# Side-chain replacements in a minibinder for Rad52

The target is the DNA repair protein Rad52 from Acidobacteriota, possibly just one domain of it.

Target sequence: MNLENTQVKEKLTAAIESSEDANNILDFPSKLRKLRKVIDPGLIKRRETRLDGIVRSVDYIEWHTVADILDETASSWTHSVKDVRQIGGIVTVIVAITIDGVTREGMGTGAAKSETGIKKAEHDALKRAAVKFGIARDLYRRDASETVIDVEIERQKDDALPNDPMARTLSDLVTGKQLRMIYALYRELGLEANDECDRHMGCRIDELSKKAASDLIGHLQNQKNDRPVDRPAPLRRAG

Starting minibinder: SEEELEEIFEEMTQYIKNGLEDFMNSDDPNVESLFFFFLMKMRRVAREFFGNNEELYESMQILLASVAEEFLEHLRRRRR

Computed backbone of the complex, before any changes:
């Protein structure tokens, strides 16, 4: 009896079987369609805000309503706080939501020296991460001029790359040829490929669409061309 | 252990290839979406085992992309 691979097979099977339930993984497109549906108007709240002396009506959705929607539609969902930073008088929070192995991040802000502001930042980050899965996307769609903080944060996070870089279908998915080229380019630039792609695109390299991968390749080639041509060899400077 | 990770890689490769064959033989009208989620599941499992080994992780990502391209060629031949 050959048992040498039995422990390896058991470990792999256990990892696969934790997600072997076809309902959670095979139903992800159905989950996305349900998450993208227009929110029941009864769940949408309205508040008035004063900005520059102008009273405006702003529609919003509560963070616990977002959590309820995720619980009902994508019960496998999890979340984690990825980062908390202070930038001047503003605290920023990054929250990641994971559904069936797909992770998307949102950034929220709040007042740095207020207990309420920190909680608002976390809840805002959760809502913005959920928007990337489609929840209440129509409420949070804004042009850049009306959401200064959100726009500034997105601009710092996303250079000139697509806002939705993930493949939606199998036929749109990054190719092996593109993957090899992206890894080679990051290696030439001395960058950690998966970390840098996640930071810039908000997704992993193997999740990219063909178009986003092509755009990324062009971006990285331009960065390589901008490096000094007359750079000394690193080993000679160690001396 | 490094030896154990390489054995897991080989077993996972075979699992992925067996899955490809199963999906190519399926008549389910949603087979493309189902295969897409199979790939996403495999990417999650790959991160669990190989996330700290760049060479194995890169190799698995390339394998999964190759398998996806093969499945798409299969679908094109069926003219759905």
């Amino acid at each position: 009896m050959n048992l040498e691979n039995t422990q390896v097979k058991e470990k792999l099977t256990a990892a696969i079987e934790s997600s072997e339930d076809a309902n959670n993984i095979l139903d992800f497109p159905s989950k996305l369609r349900k998450l993208r549906k227009v929110i029941d108007p009864g769940l949408i709240k309205r508040r008035e805000t004063r900005l520059d002396g102008i009273v405006r009506s702003v529609d919003y959705i509560e963070w616990h309503t977002v959590a309820d929607i995720l619980d009902e539609t994508a019960s496998s969902w999890t979340h984690s706080v990825k980062d908390v930073r202070q930038i001047g008088g503003i605290v920023t929070v990054i929250v990641a939501i994971t559904i069936d192995g797909v992770t998307r991040e949102g950034m929220g802000t709040g007042a740095a020296k207020s207990e309420t502001g920190i909680k608002k930042a976390e809840h805002d980050a959760l809502k913005r991460a959920a928007v990337k899965f489609g929840i209440a996307r129509d409420l949070y769609r804004r042009d850049a001029s009306e959401t200064v903080i959100d726009v500034e944060i997105e601009r710092q996070k996303d250079d000139a790359l697509p806002n939705d870089p993930m493949a939606r279908t199998l036929s749109d998915l990054v190719t092996g040829k593109q993957l090899r080229m992206i890894y080679a380019l990051y290696r030439e630039l001395g960058l950690e490929a998966n970390d840098e792609c996640d930071r810039h695109m908000g997704c992993r390299i193997d999740e990219l669409s063909k178009k986003a991968a092509s755009d990324l390749i062009g971006h990285l080639q331009n960065q390589k061309n901008d490096r000094p041509v007359d750079r000394p060899a690193p080993l000679r400077r160690a001396g | 252990s490094e030896e154990e990770l390489e054995e897991i890689f080989e077993e996972m490769t075979q699992y992925i290839k067996n899955g490809l064959e199963d999906f190519m033989n399926s008549d389910d009208p949603n087979v493309e979406s189902l295969f897409f989620f199979f790939l996403m599941k495999m990417r999650r499992v790959a991160r669990e085992f190989f996330g700290n080994n760049e060479e194995l992780y890169e190799s698995m990502q390339i394998l999964l992309a190759s398998v996806a391209e093969e499945f798409l060629e299969h679908l094109r031949r069926r003219r759905r």

All structures and binding effects described here are predicted by computer, not measured in a laboratory.

## S66E

What does S66E, in the binder's third helix, do to the starting design?

The modelled interaction gets stronger. Ser66 has no lasting contact with Rad52, whereas glutamate, longer and negatively charged, forms a salt bridge with target Arg180. That pairing probably outweighs losses elsewhere, including the bridge from binder Lys41 to target Glu20. This mutant becomes the incumbent, the design on which the next is built and against which it is judged.

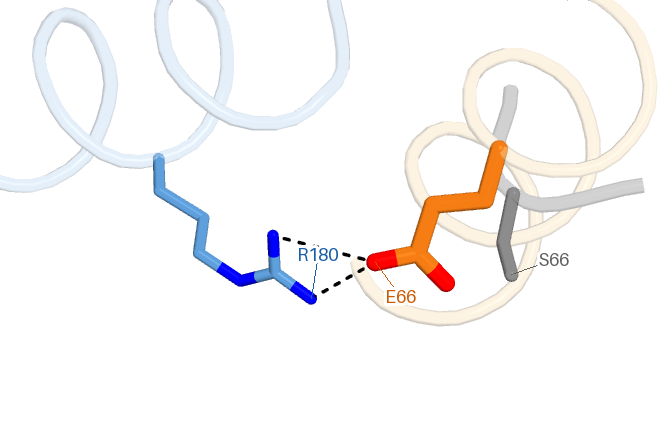
S66E beside target Arg180, with the old side chain gray, the new one orange and the target's residues blue. Here and below, any dashes link polar atoms that lie close in one sampled model; some don't hold up in repeat predictions, and the text doesn't count them.

## Y57L

How does Y57L, on the same helix, compare?

It is computed to be favorable and joins the incumbent. Tyr57 rests against target Asn194, which the smaller leucine only grazes, and binder Phe36 loses touch with target Thr169. These contacts do not explain the gain.

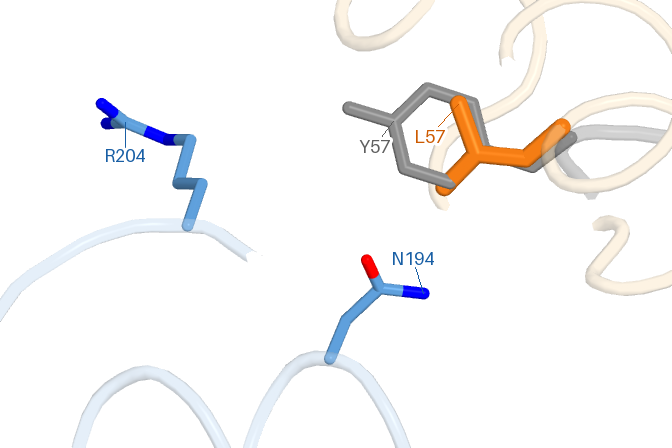
Y57L with target Asn194 and Arg204.

## E11D, F37R, K41A and A65S

What happens when E11D, F37R, K41A and A65S arrive together, spread over all three binder helices?

The modelled interaction gets much weaker, and the incumbent stays. The binder repositions, and the shorter Asp11 gives up glutamate's packing against target Val8 and Lys9. Arg37 trades phenylalanine's contacts with target Ile25 and Val102 for Phe28, bringing its positive charge near target Arg104. Ala41 loses lysine's hold on target Ile16 and Ala22, while Ser65 gains a hydrogen bond to the backbone of target Val174. Lost packing and charge repulsion are plausible causes, but no single replacement can be blamed.

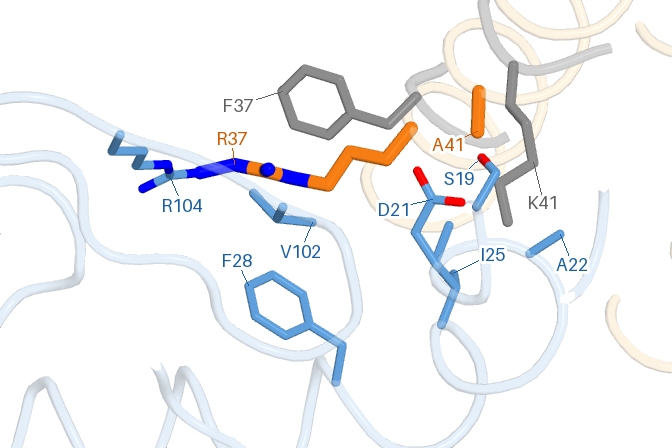
F37R and K41A among target Ser19, Asp21, Ala22, Ile25, Phe28, Val102 and Arg104.

## E7D

Does shortening an acidic side chain in the first helix, with E7D, matter?

Predicted affinity is about the same, so the incumbent stands. Aspartate loses glutamate's contact with target Val8 and remains near the like charge of target Glu4. The lost contact seems to contribute little.

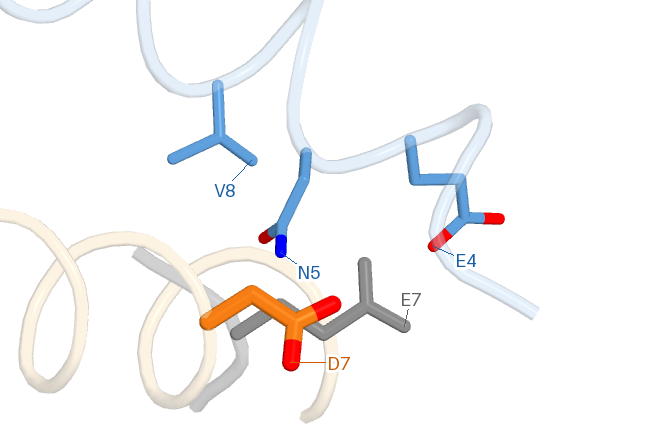
E7D near target Glu4, Asn5 and Val8.

## R44K

What comes of R44K, which exchanges one positive residue for another in the second helix?

The modelled interaction hardly changes, and lysine is not adopted. Arginine only brushes target Ser19, and lysine is similarly loose beside target Ser19, Glu20 and Asp21. A salt bridge appears between binder Arg47 and target Asp206 without evident benefit.

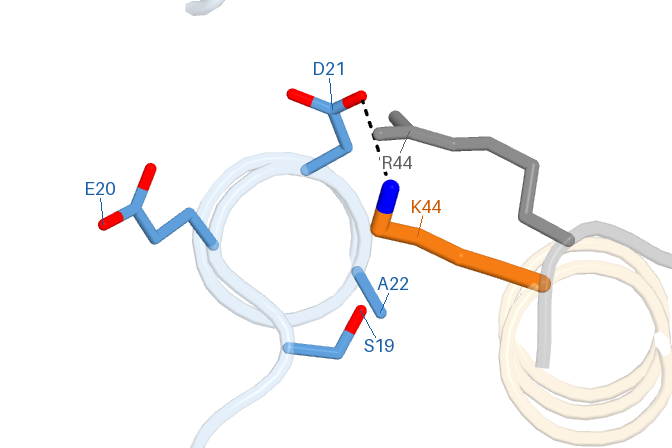
R44K alongside target Ser19, Glu20, Asp21 and Ala22.

## Q61F

How does Q61F, placing an aromatic ring in the third helix, fare?

This replacement is expected to enhance affinity and is carried forward. Gln61 hydrogen-bonds to target Tyr183 and Asn194 and lies against Asp206. Phenylalanine forfeits those bonds but keeps the Asp206 contact and adds target Ile205, suggesting that nonpolar packing is worth more here. Binder Phe36 also gains contact with target Arg168 and Thr169, which may help.

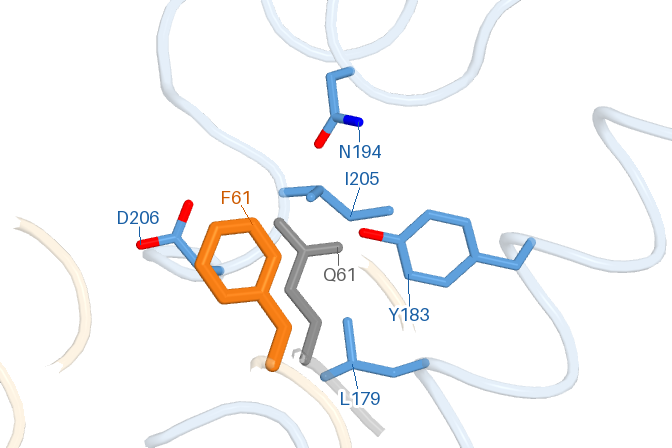
Q61F amid target Leu179, Tyr183, Asn194, Ile205 and Asp206.

## I8V

What is the effect of trimming a first-helix side chain with I8V?

Computed binding is essentially level, and the incumbent keeps isoleucine. Both side chains sit against target Val8, so isoleucine's extra carbon appears dispensable.

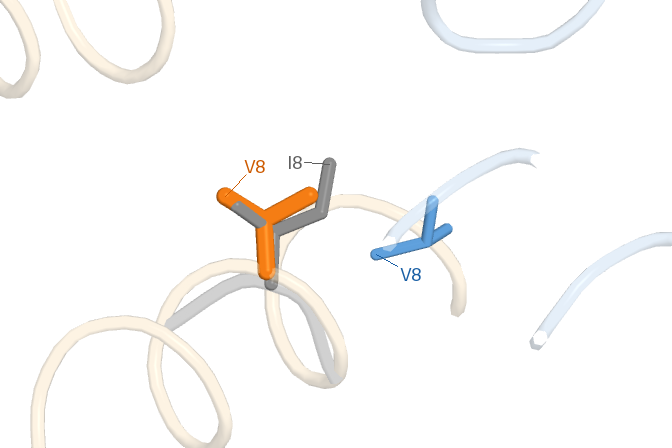
I8V beside target Val8, with the old binder superimposed on the new pose.

## F23H, L34Q, F36Q and F61N

Where do F23H, L34Q, F36Q and F61N, all making hydrophobic positions more polar, leave the design?

Together they are computed to be unfavorable, and none is kept. The binder moves, with His23 losing phenylalanine's contact with target Pro29, and Gln34 losing leucine's with target Phe28 and Leu32. Gln36 hydrogen-bonds to the backbone of target Arg168 but leaves Leu170, while Asn61 bonds to target Tyr183 but leaves Ile205. The new bonds apparently fail to repay the lost packing, though the individual costs cannot be separated.

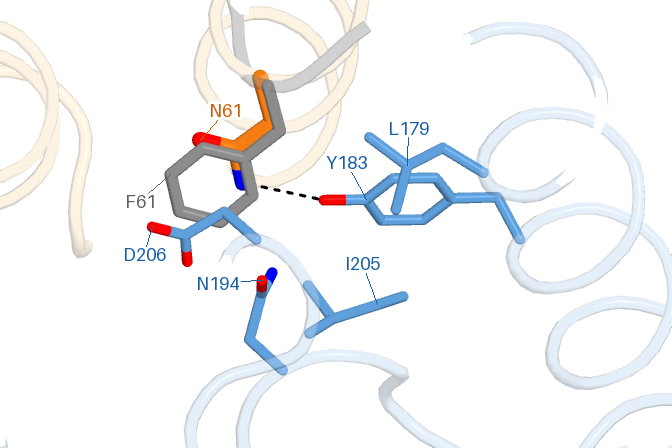
F61N with target Leu179, Tyr183, Asn194, Ile205 and Asp206.

## E7A

What if E7A removes the charge at binder position 7?

No appreciable change in affinity is expected, and the incumbent remains. Alanine ends the like-charge encounter with target Glu4 and touches target Val8. Since glutamate, aspartate and alanine perform alike, that repulsion is probably minor.

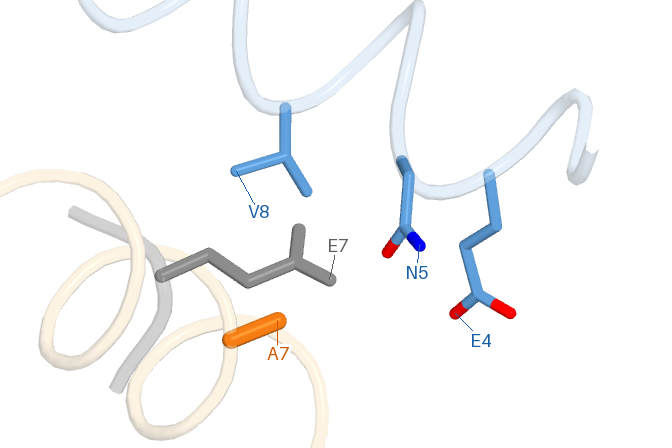
E7A next to target Glu4, Asn5 and Val8.

## I8L, L39H, K41Q and E55D

How does a mutant combining I8L, L39H, K41Q and E55D across the three helices perform?

Its modelled interaction is stronger, making it the new incumbent. Leu8 lets go of target Val8, and position 39 exchanges a glancing contact with target Leu170 for one with Leu173. Lys41 lies against target Ile16, Ser19 and Ile25 and hydrogen-bonds to the Ile16 backbone, whereas glutamine merely skims Ile25. Neither acid at position 55 engages Rad52 consistently.

Binder Arg43 regains a hydrogen bond to the backbone of target Asp206, but the contacts mostly diminish. They leave the improvement unexplained, and the credit belongs to the set.

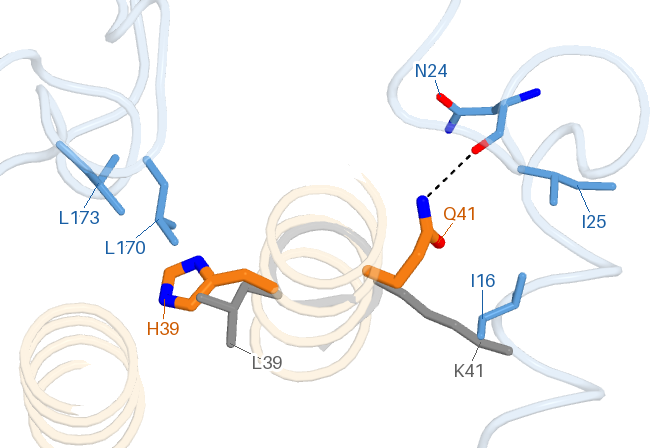
K41Q and L39H with target Ile16, Asn24, Ile25, Leu170 and Leu173, the old binder overlaid on the new pose.

## F49L

What follows from F49L, an aromatic-to-aliphatic replacement in the second helix?

It is expected to reduce affinity sharply and is dropped. Phe49 leans on target Leu12, but leucine finds no stable partner. The binder settles differently, and its Phe61 and Glu54 part from target Ile205 and Glu192, respectively. The ring's size and reach may help seat the whole binder.

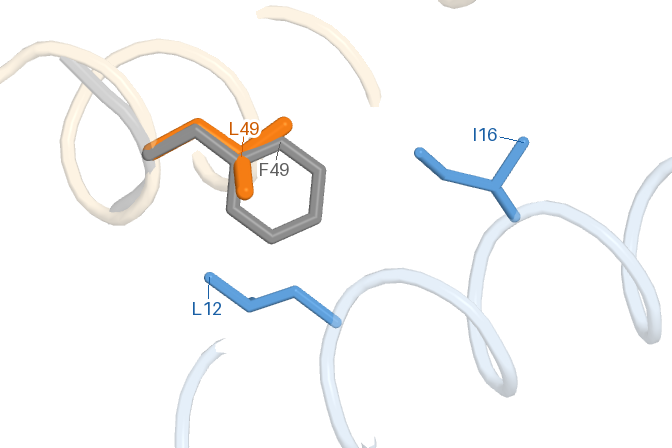
F49L near target Leu12 and Ile16, with the old binder aligned to the new pose.

## E48Q

What does neutralizing the neighboring binder residue with E48Q do?

The modelled interaction weakens, so Glu48 stays. Both side chains make only faint contact with target Ala15, yet the binder changes position. The local contacts offer no explanation.

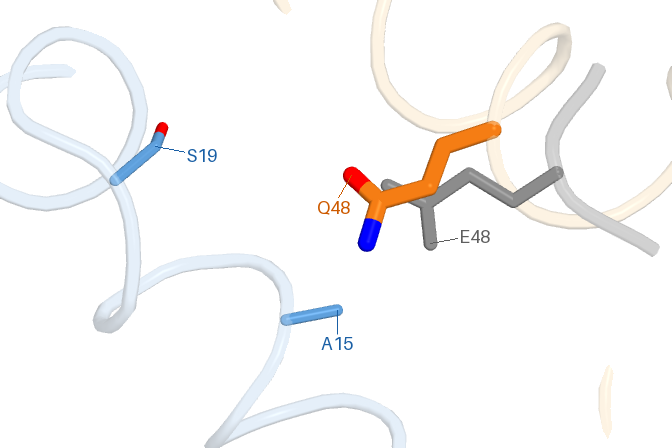
E48Q beside target Ala15 and Ser19.

## F36A

How does the design respond to F36A in the second helix?

The replacement is computed to be highly unfavorable, and the incumbent holds. Phe36 lies against target Thr169 and Leu170. With alanine, the binder cannot be placed reliably, so its new contacts are unknown. The ring likely serves as an anchor, consistent with the setback of the mutant containing F36Q.

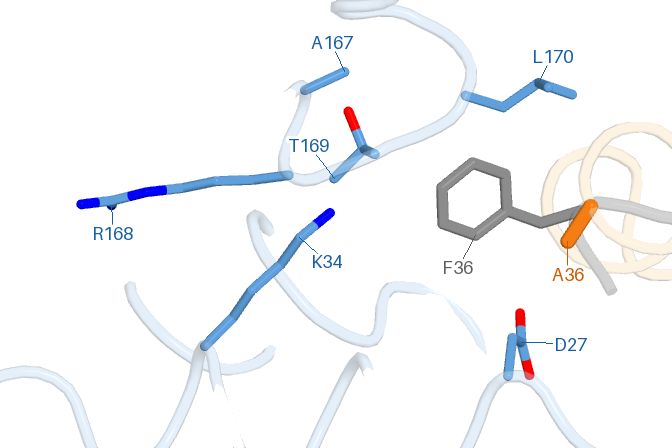
F36A with target Asp27, Lys34, Ala167, Arg168, Thr169 and Leu170, the mutant superimposed on the earlier design's pose.

## Q41A

What results from shortening binder residue 41 with Q41A?

Predicted affinity falls steeply, and glutamine is retained. Both residues only graze target Ile25, so direct contacts do not account for the loss, though the binder does move. Alanine here also features in an earlier mutant that fares much worse, hinting that a longer side chain matters.

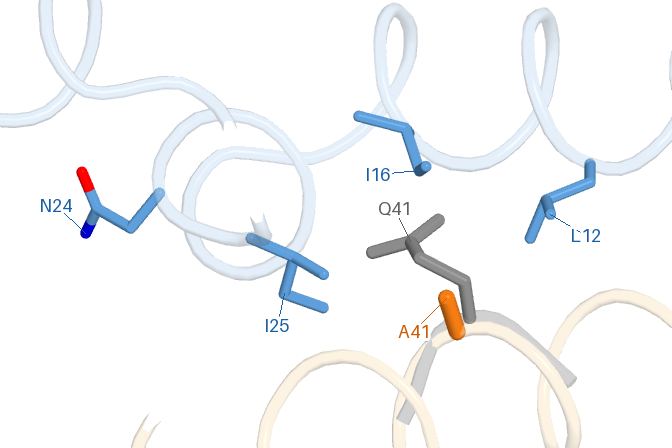
Q41A among target Leu12, Ile16, Asn24 and Ile25.

## F37S

What does F37S, putting a small polar residue in the second helix, bring?

It is expected to reduce affinity and is not carried forward. Phe37 nestles against target Ile25, whereas serine makes only a light contact with target Arg104. Losing that hydrophobic pairing is the likely cost, and it is also lost in the mutant containing F37R.

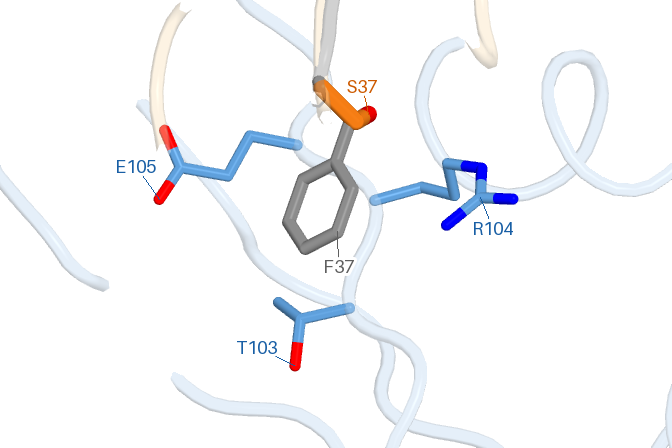
F37S near target Thr103, Arg104 and Glu105, with the old binder overlaid on the new pose.

## The resulting design

The best design carries I8L, L39H, K41Q, E55D, Y57L, Q61F and S66E. Its modelled interaction is far stronger than the starting design's, and its interface is predicted with confidence.

Final sequence: SEEELEELFEEMTQYIKNGLEDFMNSDDPNVESLFFFFHMQMRRVAREFFGNNEDLLESMFILLAEVAEEFLEHLRRRRR

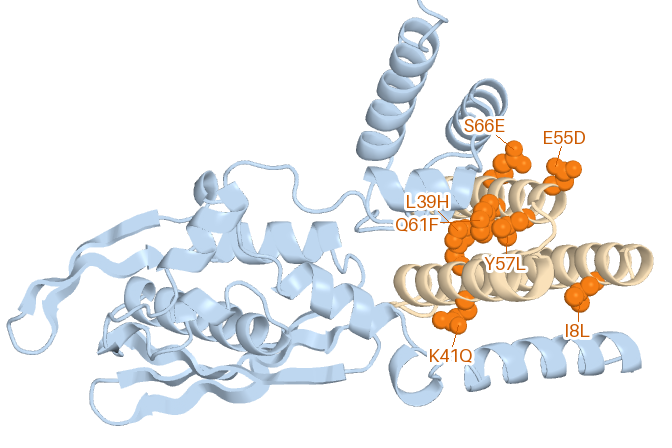
The whole final complex, with the target pale blue, the binder pale orange and side chains that differ from the start as orange spheres.

## What Rad52 wants from a binder

The predictions favor large hydrophobic side chains at several sites: binder Phe36 against target Thr169 and Leu170, Phe49 against target Leu12, Phe37 against target Ile25, and Phe61 against target Ile205. Binder Phe35, Phe71 and Leu72 also gather around target Leu170, though none is tested individually.

Among charged residues, the models favor glutamate at binder position 66, opposite target Arg180. The final interface also has untested salt bridges from binder Glu58 to target Arg187, and from binder Arg43 and Arg47 to target Asp206. For less clear reasons, the binder is predicted to do better with leucine than tyrosine at 57, glutamine than alanine at 41, and glutamate than glutamine at 48.

Binder positions 7, 8 and 44 tolerate the modest changes tried. The predictions argue against shrinking the interface phenylalanines or making them polar, even when a hydrogen bond is gained in exchange.